The target, a bacterial ABM domain-containing protein: MAATYLNNVRVRCKEGCEDKFIAETKQWVNPEGMLDAYWAKTGERSYCFVGLWESEEKLVAARPVMIEHLNRVREFFEELSPDLGVTDPVSGSVVTHKA

The starting binder, a nanobody: QVQLQESGGGSVQAGGSLRLSCVASGSISNLDFMDWYRQAPGKQRELVAGISSGGRTVYGDFVKGRFTISRDNAKNTVYLQMDSLKPEDTAVYYCAALRALKGGYYDYYWGHGTQVTVSS

A model of the two together, with the target as the first chain:
């Protein structure tokens, strides 16, 4: 099943928190409609989440669970900038897909 | 804190219409998204509709064009216009809101619910 919607979150871990953060990510269980979930290291203490979704409706329906999880791990993150806070989320409809 | 108060529920015959309202009060400056959910006895709560502060909407598949969500940001109120109601729409309807907090925190708030009953 191909994703029609995705979300992305950029974060930066506090010094000494990377192992705890990664351990928390391994406990994640995809909610209904989440096809795949990835965390990638993108720089020094910097990470990027990508969630692939059947539809935006499925992501919105899962938002309470997503927020609960975010709140559990956000103590491991430091501020990205005064304007962004500790996370930098974006989401959008998939406009192209190549398999 | 954010308080959400639903109104407009009640009993209606199949094919009828109802309009639900939800007023947000308290610390309401950063309500990024407001939703309607419903829960029938013995069933899981399911998303009915959601609307962003910028007016973008989503709907559950079962809605099939029968319901319309709208938002008045000046009144901090979200509405659900429900048309062509079916007995299957009988449930408690809950308003919910996503609040963005300083420091990248988010809170999710729930109202107390309003009963909608659709008779055949």

The site is mostly helical, running from target E56 to R74, with strand residues Y5 and P89 and the loop from L84 to T87 completing it. The nanobody's framework, CDR1 and CDR2 gather around target E56 to A61, while CDR3 lies along R63, P64, I67 and R74. Nanobody residues are numbered sequentially, not by an antibody scheme.

All structures and binding changes here come from computation, and none was measured at the bench. Each variant is compared with the template, the best design up to that point.

Q: Binder Y105, in CDR3, rests against target R74. What does Y105→M do?

A: Predicted affinity increases, and this variant becomes the template. M105 keeps the R74 contact and also reaches target L70 and T87, while binder G103 gains a backbone hydrogen bond with T87. A flexible, nonpolar side chain probably settles between helix and loop more easily than tyrosine does.

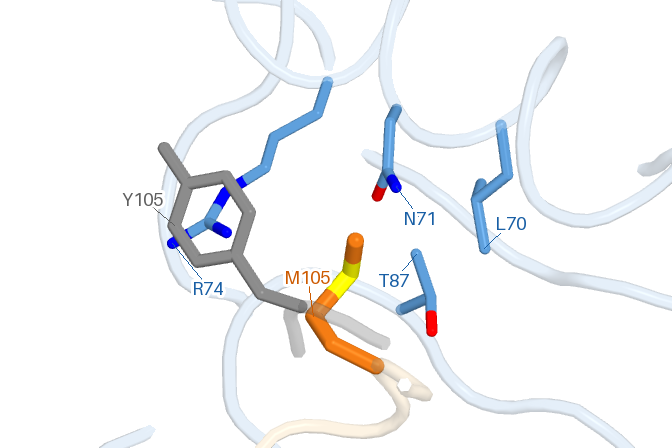
Y105→M beside target L70, N71, R74 and T87, with the old side chain gray, the new one orange and target residues blue. The close-ups each come from a single predicted structure, whose polar contacts are dashed; the discussion ignores those that don't recur across predictions.

Q: In CDR3, L98 leans on target R63, and Y106 on I67 and P89. How does L98→E with Y106→F fare?

A: The pair is computed to be strongly unfavorable, with no reliable binding pose. Glutamate might seem a natural partner for R63, but leucine may serve to cover the nonpolar part of that arginine. The loss of tyrosine's hydroxyl could also contribute.

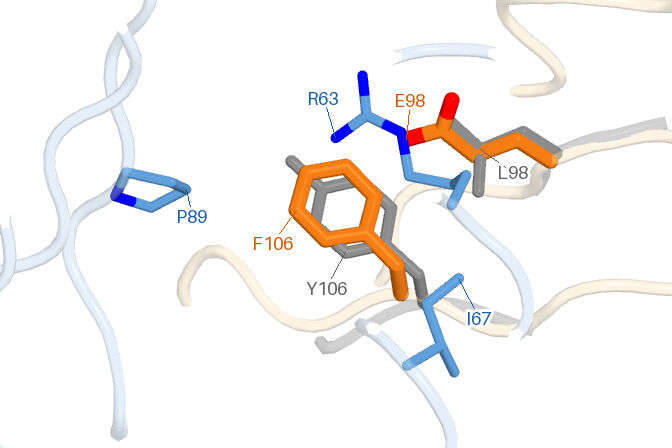
L98→E and Y106→F with target R63, I67 and P89.

Q: F33 in CDR1 sits against target V60, and the backbone of G104 in CDR3 hydrogen-bonds to T87. What follows from F33→P with G104→R?

A: Predicted affinity decreases sharply, and the complex cannot be placed with confidence. Proline removes the aromatic cover over V60, and arginine adds bulk where the backbone approaches the target. Either could be responsible.

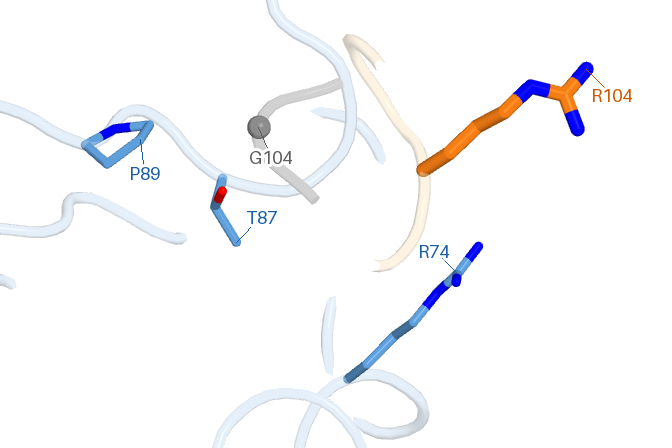
G104→R overlaid on the template's pose, near target R74, T87 and P89.

Q: G103 makes backbone hydrogen bonds with target V86 and T87, and Y108, also in CDR3, lies over P64 and I67. What about G103→K with Y108→G?

A: This is computed to be highly unfavorable, and no dependable pose emerges. Glycine leaves nothing to cover P64 and I67, while lysine may bring a positive charge too near target R74.

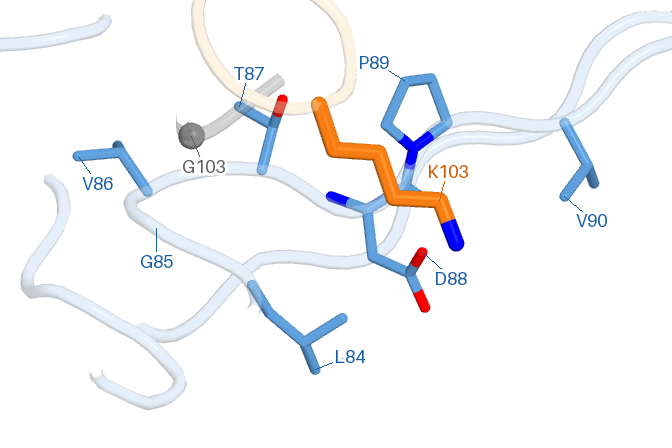
G103→K overlaid on the template's pose, beside target L84 through V90.

Q: M105 contacts target L70, R74 and T87, and Y108 contacts P64 and I67. How does the binder respond to M105→K with Y108→R?

A: Predicted affinity drops steeply, leaving the binding mode uncertain. Both substitutions put positive charge onto largely nonpolar patches flanked by target arginines, a plausible mismatch at either position.

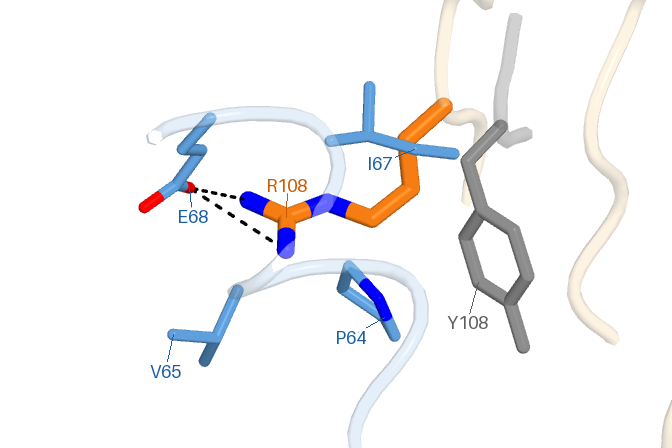
Y108→R with target P64, V65, I67 and E68.

Q: V58 in CDR2 nestles against target E56, E57 and V60, and L98 meets R63. What happens with V58→K and L98→V?

A: A large decrease in affinity is predicted, without a trustworthy pose. Nearby glutamates do not guarantee that a lysine will suit: it may disrupt the snug contact with V60. The shorter valine at 98 may also fall short of R63.

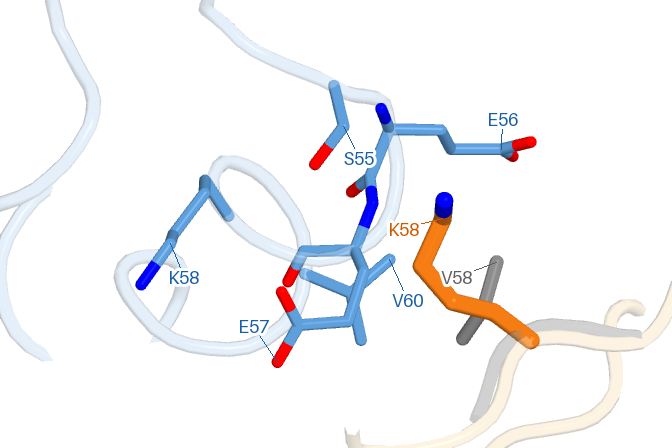
V58→K overlaid on the template's pose, near target S55, E56, E57, K58 and V60.

Q: R56 in CDR2 lies against target E56 and forms a salt bridge with it, while Y108 covers P64 and I67. What comes of R56→S with Y108→K?

A: The combination is computed to be very unfavorable, and no clear docking arrangement remains. Serine cannot make the salt bridge, and lysine is probably a poor replacement for a flat ring on a nonpolar surface.

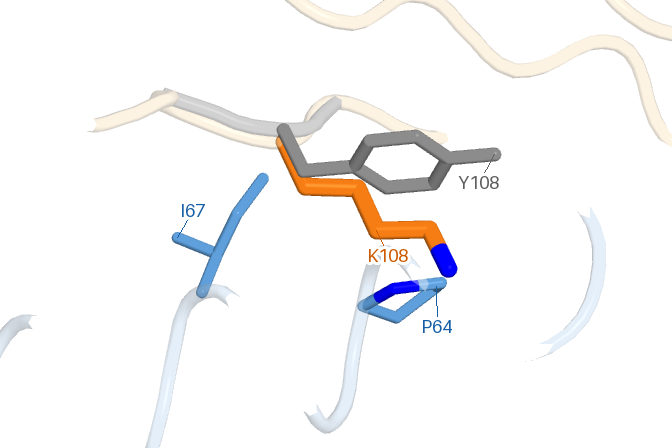
Y108→K overlaid on the template's pose, with target P64 and I67.

Q: F33 touches target V60, and the G104 backbone bonds to T87. What is the effect of F33→D with G104→Y?

A: Predicted affinity falls a long way, and the pose is unresolved. Aspartate sets a charge against a valine, and tyrosine may crowd the target loop. Since 33 and 104 again change together, their effects cannot be separated.

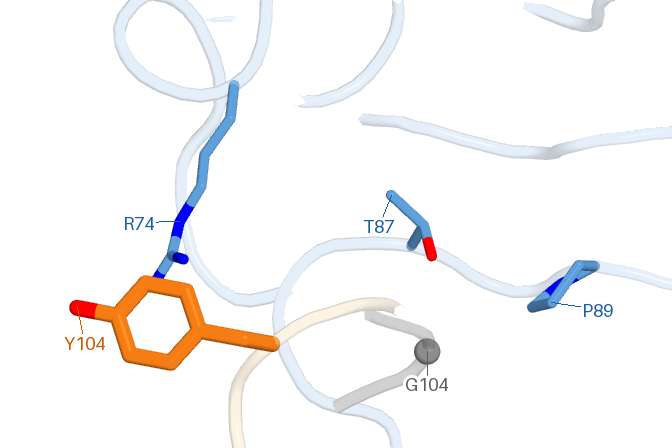
G104→Y overlaid on the template's pose, near target R74, T87 and P89.

Q: Y59 in CDR2 only grazes target E57, and G103 pairs its backbone with V86 and T87. How does Y59→F with G103→D compare?

A: The pair is computed to be favorable, and both substitutions enter the template. D103 forms a salt bridge with target R74 and keeps the backbone bond to V86, though not to T87. F59 still just brushes E57. The new charge pair is the likelier explanation, but neither substitution is tested alone.

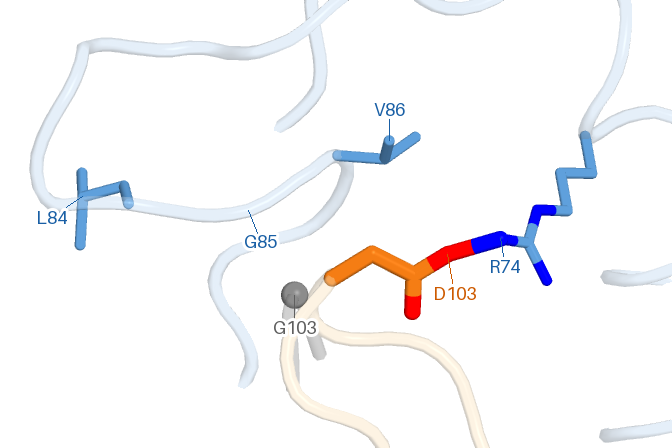
G103→D with target R74, L84, G85 and V86.

Q: S52 in CDR2 has no consistent contact with the target, and Y106 rests on I67 and P89. What do S52→Y and Y106→H bring?

A: Predicted affinity stays about level, so the template stands. Y52 hydrogen-bonds to target E56 and R63, while H106 only skims I67, N71 and P89. Binder M105 picks up contacts with N71 and T87, but L47 loses E57 and Y108 loses I67. Gains and losses may cancel.

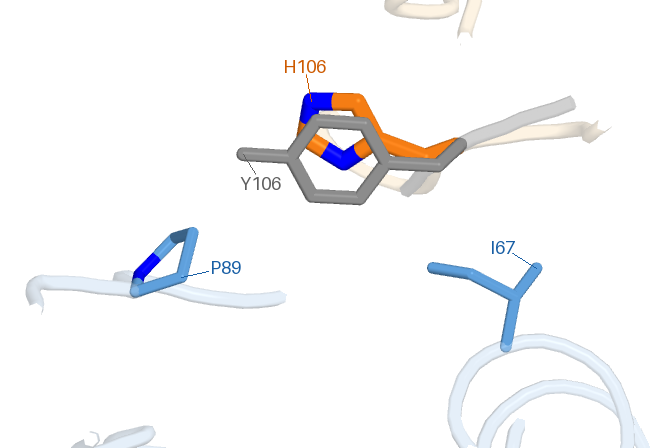
Y106→H with target I67 and P89.

Q: Y106 covers target I67 and P89, and Y108 covers P64 and I67. What results from Y106→I with Y108→N?

A: Affinity is predicted to decrease greatly, and the binder finds no settled position. Both rings around target I67 disappear at once, and a branched side chain and a small polar one probably cannot replace their broad surfaces.

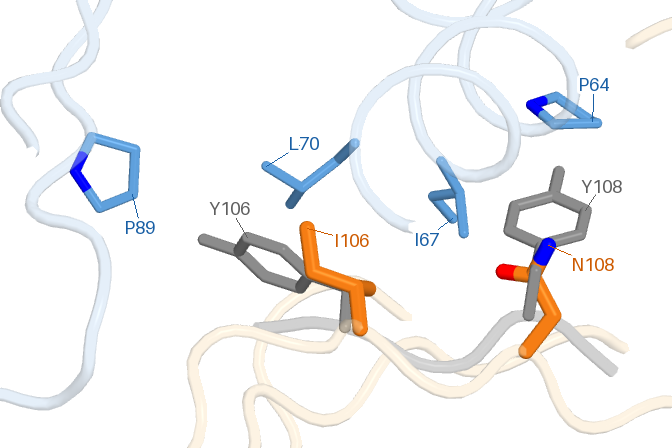
Y106→I and Y108→N with target P64, I67, L70 and P89.

Q: R56 forms its salt bridge with target E56, and F59 lightly touches E57. What does R56→L with F59→L do?

A: The variant is computed to be strongly unfavorable. L56 makes no lasting contact with the target, whereas L59 grazes E57 much as before. The lost salt bridge is the more evident cause, although position 59 could also affect how CDR2 is held.

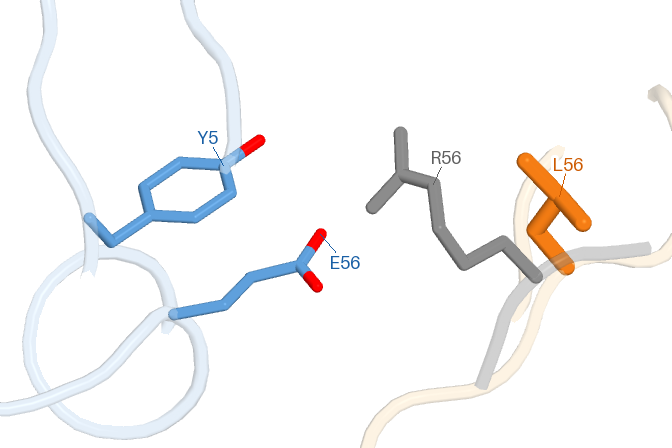
R56→L with target Y5 and E56.

Q: L98 contacts target R63, and D103 pairs with R74 and the V86 backbone. How does L98→K with D103→N fare?

A: Predicted affinity decreases heavily, with no credible pose. Lysine puts a like charge beside R63, and asparagine keeps aspartate's shape without its attraction to R74. The uncharged G103 works in earlier templates, which casts more suspicion on K98.

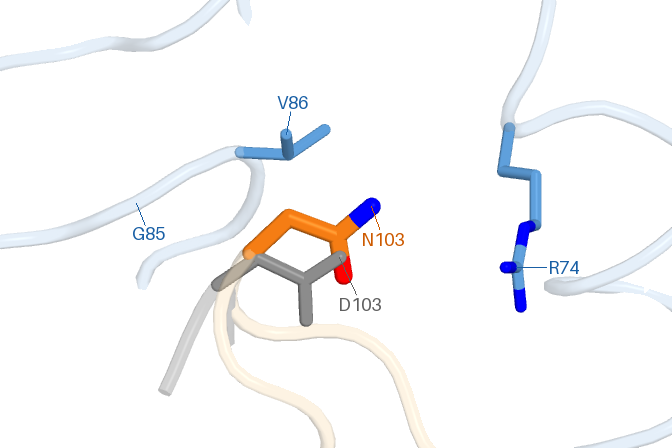
D103→N with target R74, G85 and V86.

Q: S52 makes no steady contact with the target. What does S52→Y do by itself?

A: The computed effect is roughly neutral, and the substitution is not kept. Y52 again hydrogen-bonds to target E56 and R63, perhaps gaining little over the bonds these groups would make with water. The similar result with and without Y106→H suggests that histidine is tolerated at 106.

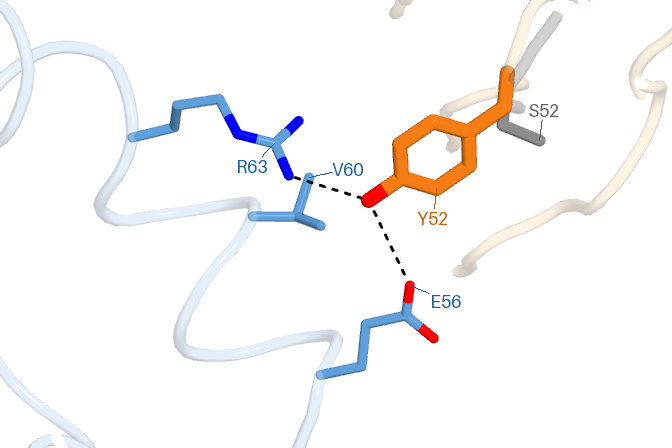
S52→Y with target E56, V60 and R63.

Q: R56 is the salt-bridge partner of target E56. What is the effect of R56→K?

A: Predicted affinity decreases. K56 still bridges to E56, but binder F33 shifts its contact from target V60 to R63. Charge alone seems insufficient here, and arginine's longer reach and flat tip may hold this end of the interface in a better arrangement.

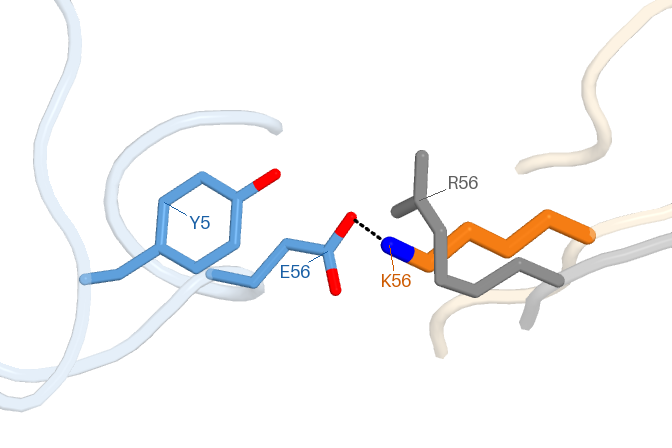
R56→K with target Y5 and E56.

Q: D103 engages target R74 and V86, and M105 lies against L70 and R74. What follows from D103→V with M105→Q?

A: Together they are computed to be very unfavorable. V103 has no salt bridge, and its backbone bond moves to target G85. Q105 leaves L70 and barely reaches R74 and V86. Binder K102 gains a salt bridge with target E79, which apparently cannot make up for the looser hold around R74.

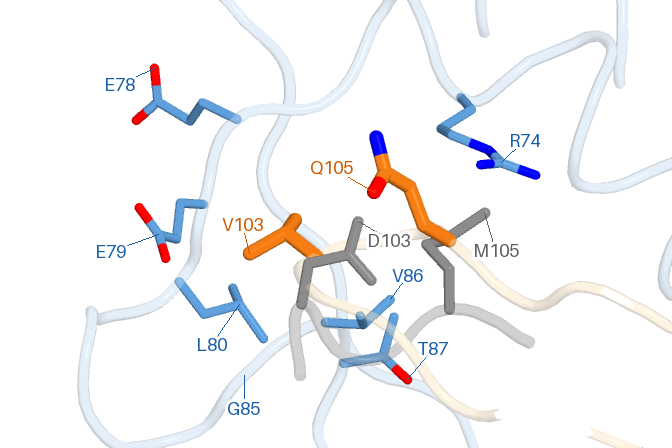
D103→V and M105→Q with target R74, E78, E79, L80, G85, V86 and T87.

Q: M105 meets target L70 and R74, and Y106 meets I67 and P89. What happens with M105→W and Y106→W?

A: Predicted affinity is essentially unchanged, and the template stays. W105 spreads over target L70, R74, F77, V86 and T87, while W106 keeps P89 but loses I67. There appears to be room for a large nonpolar group at 105, though any benefit may be offset at 106.

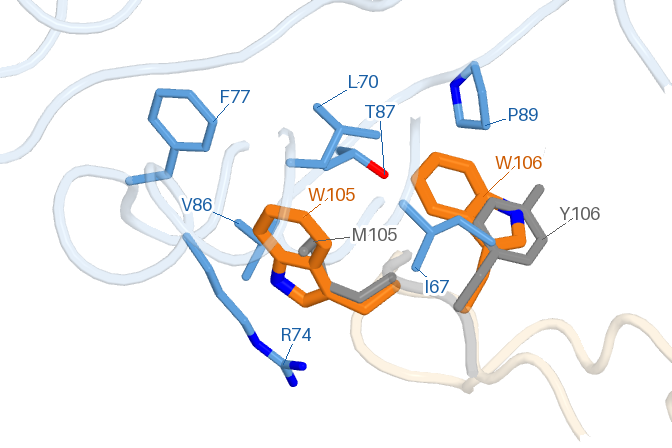
M105→W and Y106→W with target I67, L70, R74, F77, V86, T87 and P89.

Q: F33 rests on target V60. What does F33→L do?

A: This single substitution is computed to be highly unfavorable, and no convincing pose survives. Leucine is also hydrophobic, so the size or flatness of the ring probably matters. The earlier losses with proline and aspartate fit that reading, and need not be blamed on position 104.

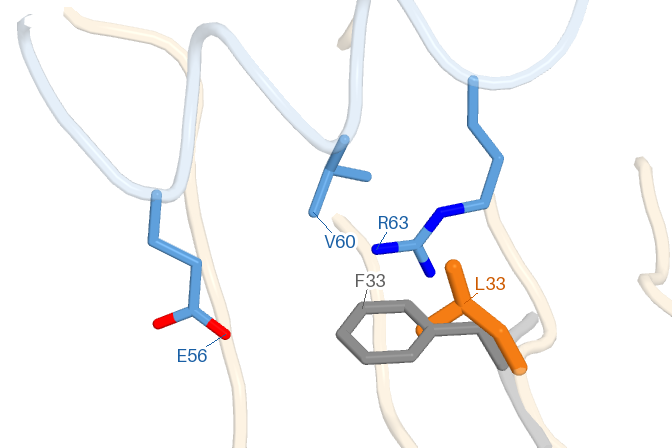
F33→L with target E56, V60 and R63.

Q: A100 in CDR3 has no regular contact with the target, and Y108 lies over P64 and I67. What comes of A100→K with Y108→F?

A: Predicted affinity increases, and the variant becomes the template. F108 keeps both contacts, and K100 finds no steady partner. Elsewhere, binder F33 adds a contact with target R63, and M105 with N71. A ring without a hydroxyl may suit this nonpolar patch, but the contacts do not reveal which substitution helps.

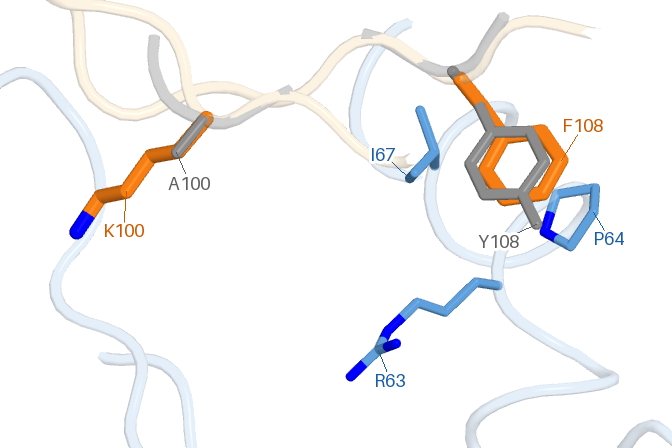
A100→K and Y108→F with target R63, P64 and I67.

That variant is the best design overall, carrying Y59→F, A100→K, G103→D, Y105→M and Y108→F. Its predicted affinity is far higher than that of the starting nanobody, although the modelled interface is only moderately confident.

The final sequence: QVQLQESGGGSVQAGGSLRLSCVASGSISNLDFMDWYRQAPGKQRELVAGISSGGRTVFGDFVKGRFTISRDNAKNTVYLQMDSLKPEDTAVYYCAALRKLKDGMYDFYWGHGTQVTVSS

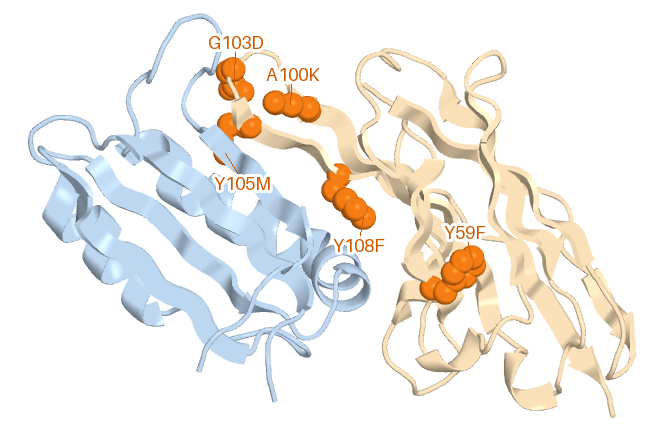
The whole final complex, with the target pale blue, the binder pale orange and side chains that differ from the start as orange spheres.

For this target, the predictions favor nonpolar coverage along the helical site with a salt bridge at each end. Binder R56 pairs with target E56, where even lysine does less well, and binder D103 pairs with target R74. Between them, phenylalanine at 33 covers V60, an aromatic ring at 108 covers P64 and I67, and methionine at 105 fits against L70 and R74, with tryptophan apparently tolerated. Leucine at 98 and a ring at 106 complete the contacts with R63, I67 and P89.

The favored designs also keep G104 close to the target loop, V58 and L47 against V60, Y37 hydrogen-bonded to the V60 backbone, and W110 on P64, though the three framework positions are never varied.

The predictions argue against shrinking F33 or replacing R56. Less certainly, because the evidence comes from paired substitutions, they disfavor charge at 58 or 98, polar or charged side chains at 105, and loss of the ring at 108. Extra contacts, such as those from tyrosine at 52, do not by themselves raise predicted affinity.